# Reading the interface of a minibinder against the EAF3 MRG domain

The target is the MRG domain of chromatin modification-related protein EAF3 from Cryptococcus neoformans var. neoformans serotype D.

Target sequence: KRPEVKIVIPDVLKLVLVDDWENVTKNNQLVALPRKPNVRELLEEYRQYASASKKQERSDRATALLSEIISGITLYFDKALGNNLLYRFERAQYVEQKRQNPEKPMSEIYGAEHLLRLFVNFGPFIAYTNIDTESLNILRDYINDIMQWMIKEQKRLFMKEYEETTTHYQNLSR

Starting binder sequence: RRAGGMTFDEAYDEVADEFQSEIIVNLEEYQERVDEGDDEEDEDVDNVAEFVEFLIEWLSFLGIIR

All structures and outcomes here are computed predictions that no measurement has verified.

## Mutant 1

Compared with the starting binder, the mutant with V to M at position 15, F to M at position 54 and W to V at position 58 is predicted to bind worse. Binder W58 lies against target E68, I69, G72, I73, F122 and L139 and hydrogen-bonds to the E68 backbone, whereas valine reaches only G72. Emptying this largely nonpolar pocket is a likely cost, though the new methionines also give up target V18 and L75. The changes are dropped.

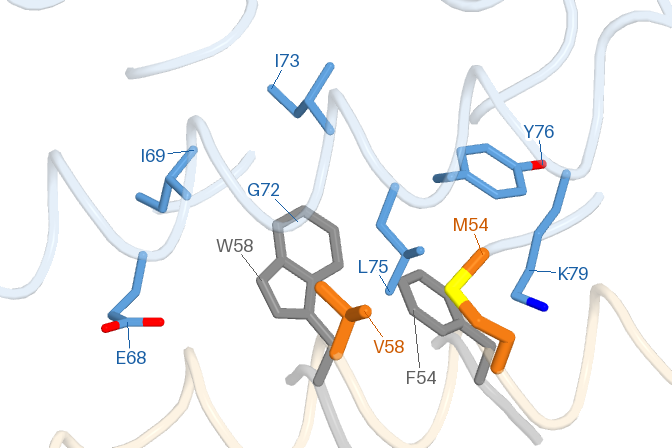
W to V at position 58 and F to M at position 54, with old side chains gray, new ones orange, and target residues including E68, G72 and Y76 blue. Each close-up shows one of several predicted models, with close polar atoms joined by dashes; the text goes by what most predictions agree on, which may be fewer bonds.

## Mutant 2

After L to Y at position 55 and R to L at position 66, predicted affinity is reduced. The tyrosine meets target Y76 but leaves I126 and T129. Binder L66 stays against target L65 and I138, yet cannot form arginine's salt bridges with D132 and E134. Either loss could matter, and neither change is kept.

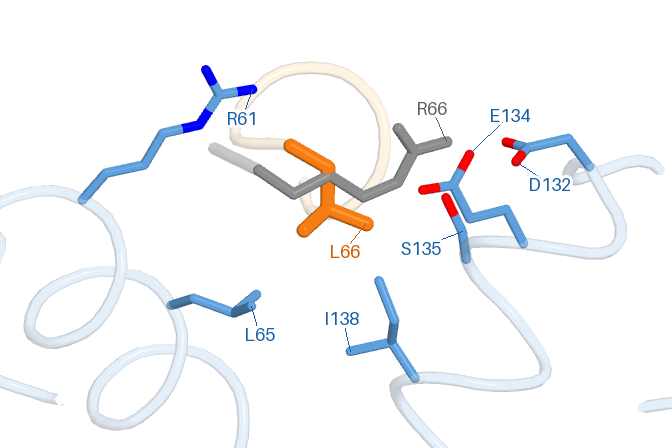
R to L at position 66, beside target L65, D132, E134 and I138.

## Mutant 3

Applied to the starting binder, Y to W at position 12, V to L at position 15 and F to Y at position 19 strongly disfavor predicted binding. Binder W12 and L15 keep their predecessors' partners, while Y19 loses target L85 and hydrogen-bonds to the R117 backbone. These modest differences do not explain so large a drop. The starting design stands.

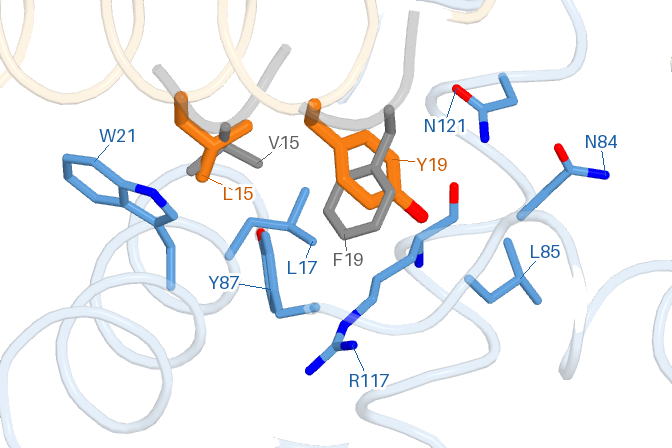
F to Y at position 19 and V to L at position 15, near target W21, L85, Y87 and R117.

## Mutant 4

If V to M at position 52 and L to E at position 62 are introduced, the prediction is a severe impairment of binding. The mutant cannot be placed reliably on the target and is discarded. Originally, binder V52 touches target Y128, and binder L62 rests against target L65, E68 and I69. A glutamate there would plausibly suit neither the hydrophobic neighbors nor the negative charge of E68.

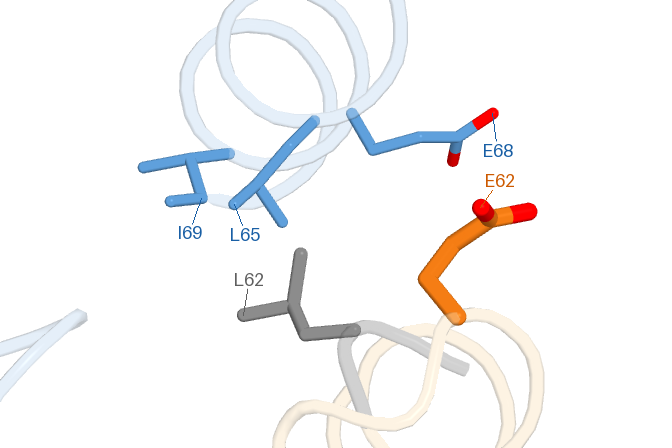
L to E at position 62, with target L65, E68 and I69.

## Mutant 5

The mutant with Q to L at position 20, V to E at position 48 and F to Y at position 61 is expected to bind far more loosely than the best design so far. Its placement is uncertain, so only the old contacts offer clues. Leucine cannot reproduce the hydrogen bond from binder Q20 to the target V120 backbone, and glutamate would bring charge to a nonpolar contact with target F125. Binder F61 originally lies against target E68. No change is retained.

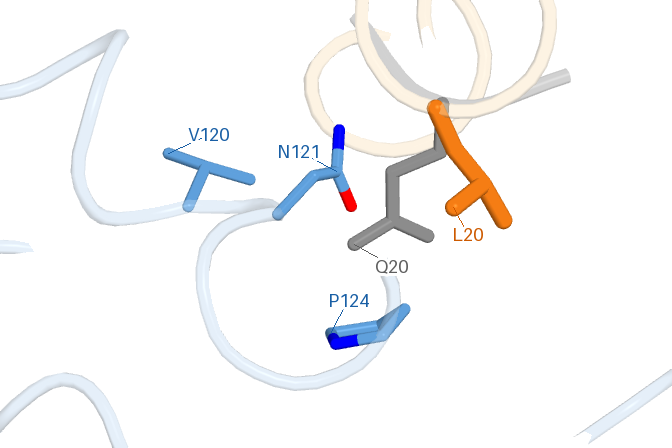
Q to L at position 20, with target V120, N121 and P124.

## Mutant 6

Against the best design so far, E to Y at position 18, F to L at position 19 and I to V at position 23 give about equivalent predicted binding. Binder Y18 still touches target Y87. Binder L19 keeps target Y87, R117 and V120, while binder V23 keeps target N84 and F125. Somewhat smaller hydrophobic residues seem acceptable at these two sites, but the starting design remains the reference.

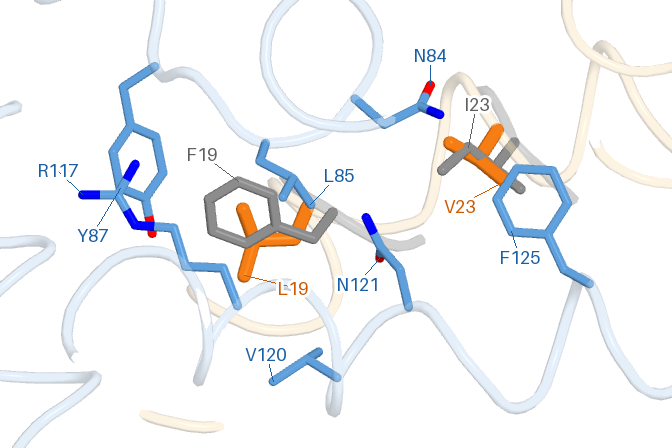
F to L at position 19 and I to V at position 23, among target N84, Y87, V120 and F125.

## Mutant 7

Predicted affinity after M to L at position 6, I to P at position 23 and F to K at position 61 is lower. Binder L6 retains target W21, and binder K61 adds a salt bridge to target E68. The proline loses target N84 and N121 and, lacking a backbone amide hydrogen, may distort the binder's first helix. The mutant is set aside.

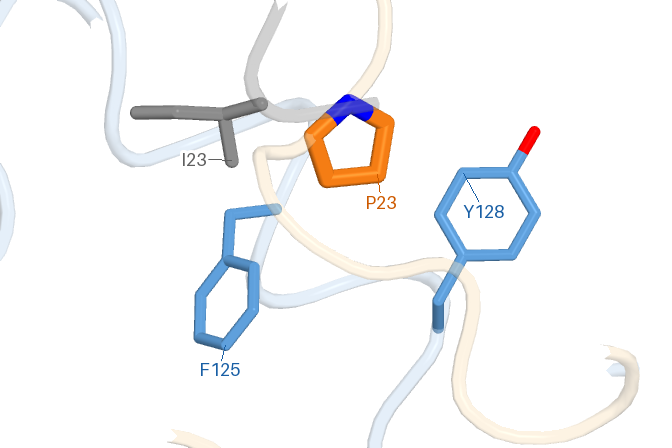
I to P at position 23 near target F125 and Y128, with the old binder laid onto the new pose.

## Mutant 8

Made together, R to N at position 2, F to Y at position 8 and W to P at position 58 are predicted to disfavor binding greatly. Binder N2 finds no lasting partner, and Y8 keeps only target L15. Binder P58 touches target L75 and Y76 in place of tryptophan's pocket. As with valine, the vacancy is a probable cost, perhaps compounded by a disturbed second helix. None of this carries forward.

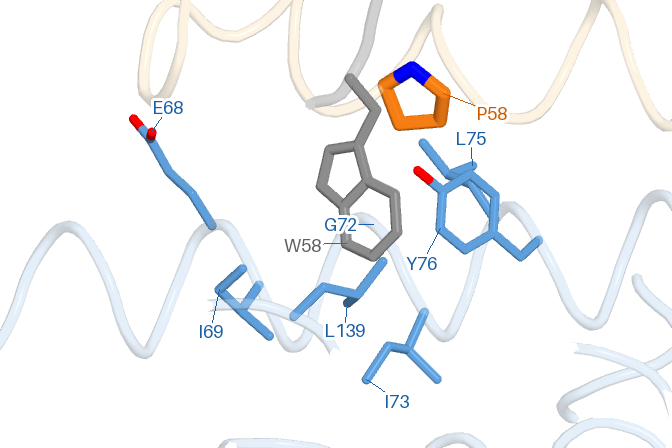
W to P at position 58, with target I69, G72, L75, Y76 and L139.

## Mutant 9

If the binder takes E to L at position 18, F to W at position 19 and L to T at position 59, modelled binding is impaired. Binder W19 gains target N84 and L86 and a hydrogen bond to Y87, but leaves V120. Binder L18 trades target Y87 for W21, and binder T59 loses target T129. The new contacts apparently fail to repay the losses, and the mutant is dropped.

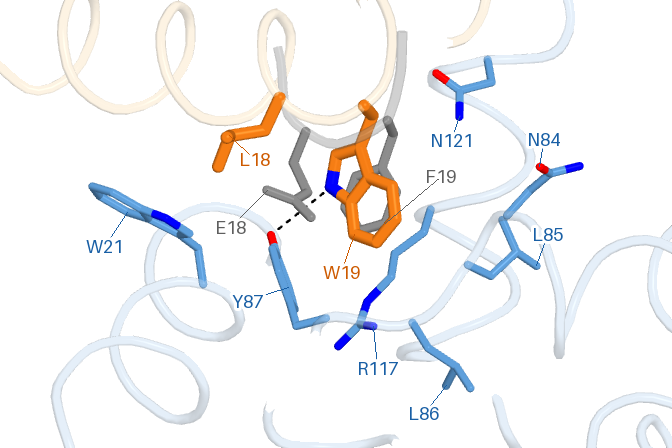
F to W at position 19 and E to L at position 18, near target W21, N84, L86 and Y87.

## Mutant 10

With I to S at position 23, L to M at position 27 and V to F at position 48, the binder is expected to hold more loosely. All three original residues meet target F125, but among the replacements only M27 does. Binder S23 hydrogen-bonds to target N84, and binder F48 merely grazes target N83 and N84. Thinner hydrophobic cover over the F125 ring is a reasonable explanation. The starting design stays.

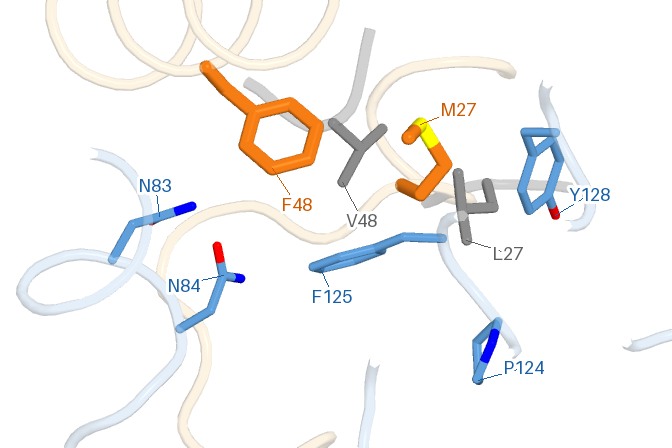
L to M at position 27 and V to F at position 48, around target N84, F125 and Y128.

## Mutant 11

Relative to the best design so far, I to G at position 23, E to I at position 28 and R to N at position 66 give far worse predicted binding. No dependable bound arrangement emerges. Glycine removes a side chain that meets target N84, N121 and F125 and may loosen the helix, while asparagine lacks the charge to pair with target D132 and E134. Binder E28 only skims target Y128 to begin with. The changes are rejected.

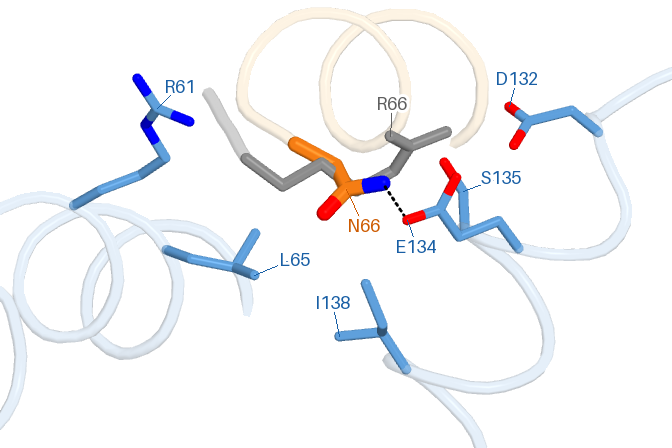
R to N at position 66, with target D132, E134 and S135.

## Mutant 12

After R to Y at position 2, F to L at position 19 and I to N at position 56, predicted affinity is improved. Binder Y2 settles against target V18 and E22, where arginine only brushes E22. Binder N56 keeps target T129 and adds a hydrogen bond to the N130 backbone. Binder L19 gives up target L85 but holds Y87, R117 and V120. The added ring contact and hydrogen bond may both help, though no change is tested alone. All three carry forward.

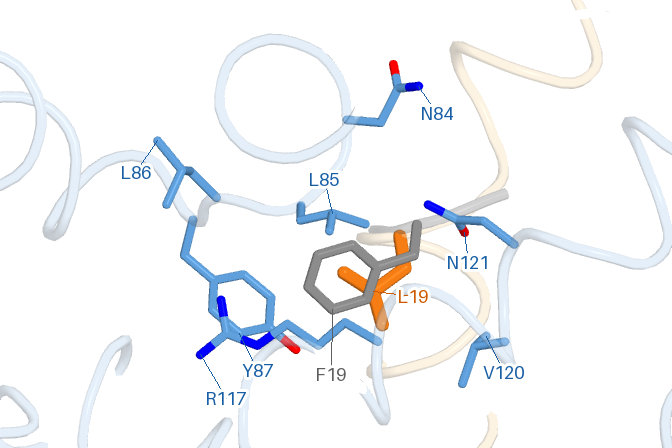
F to L at position 19, among target L85, Y87, R117 and V120.

## Mutant 13

Applied to mutant 12, L to F at position 19, I to A at position 23 and I to A at position 24 disfavor predicted binding. Binder F19 regains target L85, but A23 reaches only target F125, and A24 loses target P124. Alanine suits helices well, so lost side-chain contact seems a likelier cause than a weakened helix. Mutant 12 remains the best design so far.

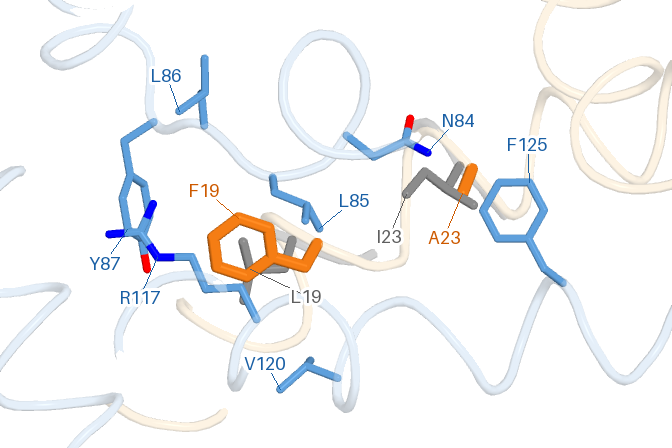
L to F at position 19 and I to A at position 23, near target N84, L85, Y87 and F125.

## Mutant 14

If Y to N at position 2, Y to S at position 12 and I to R at position 65 are introduced, a large impairment of binding is predicted. Binder Y12 spans target K14, L17 and V18, a surface serine hardly reaches, and binder N2 also lets go of V18. Binder R65 forms a salt bridge with target E68 but loses L65. Removing two rings from the same target helix may account for much of the drop. Nothing is kept.

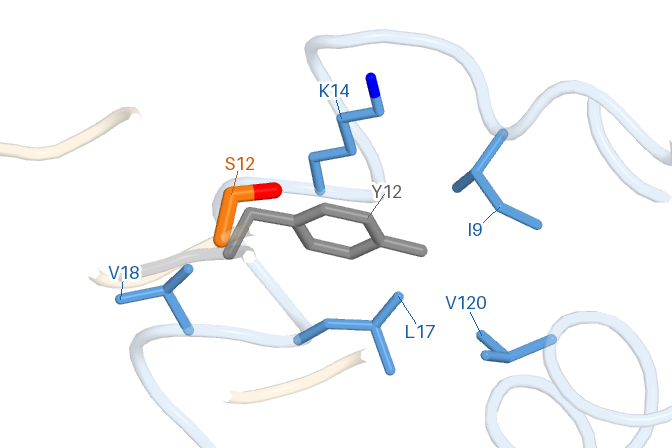
Y to S at position 12, facing target K14, L17 and V18.

## Mutant 15

The mutant with E to Q at position 18, I to M at position 23 and F to I at position 51 is expected to bind more tightly than the best design so far. Binder Q18 turns a glancing contact into a hydrogen bond with target W21. Binder M23 keeps target N121 and F125, while binder I51 keeps target Y76, K79, A80 and F125 but loses N83. The hydrogen bond or a more comfortable hydrophobic fit could be responsible. All three changes are adopted.

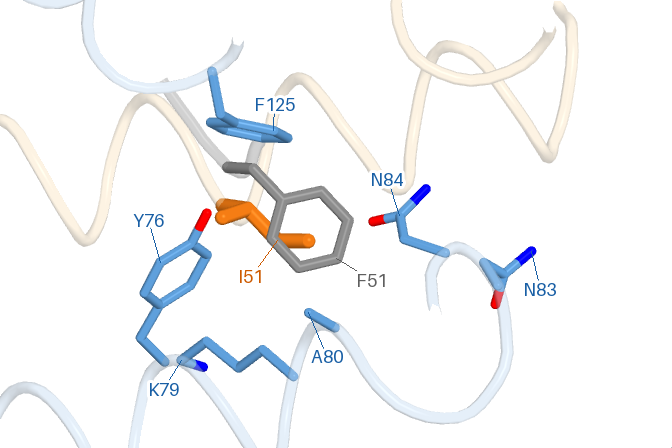
F to I at position 51, among target Y76, K79, A80 and F125.

## Mutant 16

Compared with mutant 15, M to I at position 23 and I to F at position 64 give slightly better predicted binding. Binder I23 recovers target N84. In the binder's tail, I64 has no stable partner, whereas F64 nestles among target L65, I131, S135 and I138, with its backbone hydrogen-bonded to D132 and S135. The ring may help anchor the tail, though the gain is small and may be shared. Both changes carry forward.

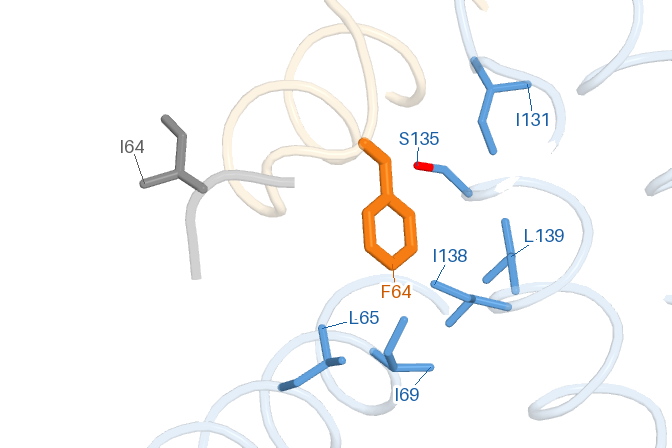
I to F at position 64 near target L65, I131, S135 and I138, with the old binder laid onto the new pose.

## Mutant 17

Predicted affinity after L to M at position 59, F to I at position 64 and I to F at position 65 is essentially unchanged. Binder I64 loses phenylalanine's contacts, but F65 now lies against target A64, L65 and E68. Binder M59 exchanges target T129 for L139. These gains may compensate, suggesting that the tail has more than one workable arrangement. Mutant 16 is retained.

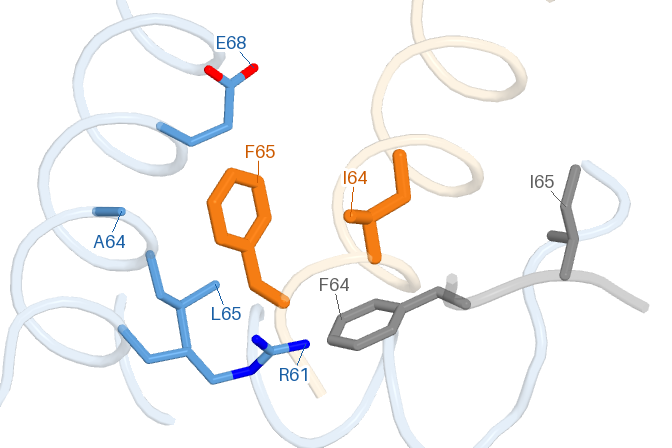
F to I at position 64 and I to F at position 65 near target R61, A64, L65 and E68, with the old binder laid onto the new pose.

## Mutant 18

Applied to the best design so far, A to I at position 11, V to Y at position 52 and F to D at position 54 are predicted to disfavor binding heavily. Binder I11 adds target W21, and binder Y52 hydrogen-bonds to the target Y128 backbone. Binder D54 forms a salt bridge with target K79 but abandons L75 and Y76. A charge pair may be a poor substitute for that nonpolar contact, although the two enlarged residues could also contribute. The mutant is discarded.

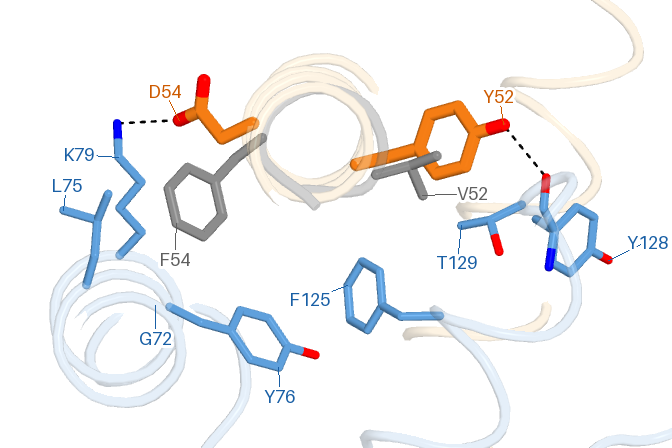
V to Y at position 52 and F to D at position 54, with target L75, Y76, K79 and Y128.

## Mutant 19

If F to Y at position 8, Q to A at position 18 and N to E at position 47 are introduced, little difference in binding is predicted. Binder Y8 loses target K14 but hydrogen-bonds to D19, and binder E47 keeps target N83. Binder Q18 only grazes the target in mutant 16, which may be why alanine is tolerated. The changes are not adopted.

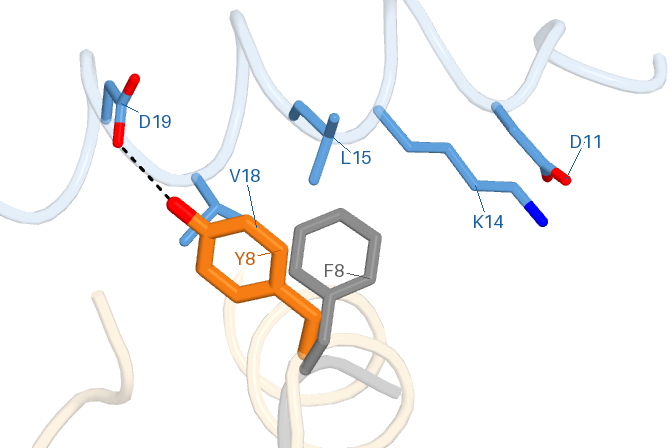
F to Y at position 8, beside target K14, L15, V18 and D19.

## The best design overall

Mutant 16 ranks highest and is predicted to bind far better than the start, with a confidently modelled interface. It carries R to Y at position 2, E to Q at position 18, F to L at position 19, F to I at position 51, I to N at position 56 and I to F at position 64.

Final binder sequence: RYAGGMTFDEAYDEVADQLQSEIIVNLEEYQERVDEGDDEEDEDVDNVAEIVEFLNEWLSFLGFIR

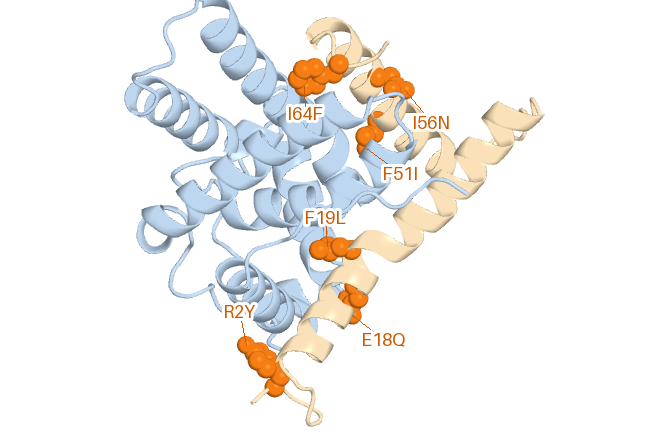
The whole final complex, with the target pale blue, the binder pale orange and side chains that differ from the start as orange spheres.

## What this target wants from a binder

The predictions favor a broad hydrophobic face across two helices, supported by hydrogen bonds to the target backbone. Because every mutant combines changes, preferences at single positions are inferences.

Along the binder's opening loop and first helix, the favored designs place aromatic residues at positions 2, 8 and 12 around target V18, valine at 15 against target W21, and leucine at 19 and glutamine at 20 by target V120. Medium-sized aliphatic residues at binder positions 23, 24, 27, 48 and 51 cover the region around target P124 and F125.

On the second helix, the predictions favor phenylalanine at 54 against target L75 and Y76, tryptophan at 58 by target I69, G72 and L139, and leucines at 55, 59 and 62. Asparagine at 56 reaches the target N130 backbone, and phenylalanine at 64 or 65 covers target L65. Binder position 18 appears permissive.

The predictions argue against proline within the helices, very small residues at binder position 23, shrinking the rings at 12, 54 or 58, and acidic residues at 48, 54 or 62. Mutants that gain a salt bridge or hydrogen bond while giving up these hydrophobic contacts are still predicted to bind less well.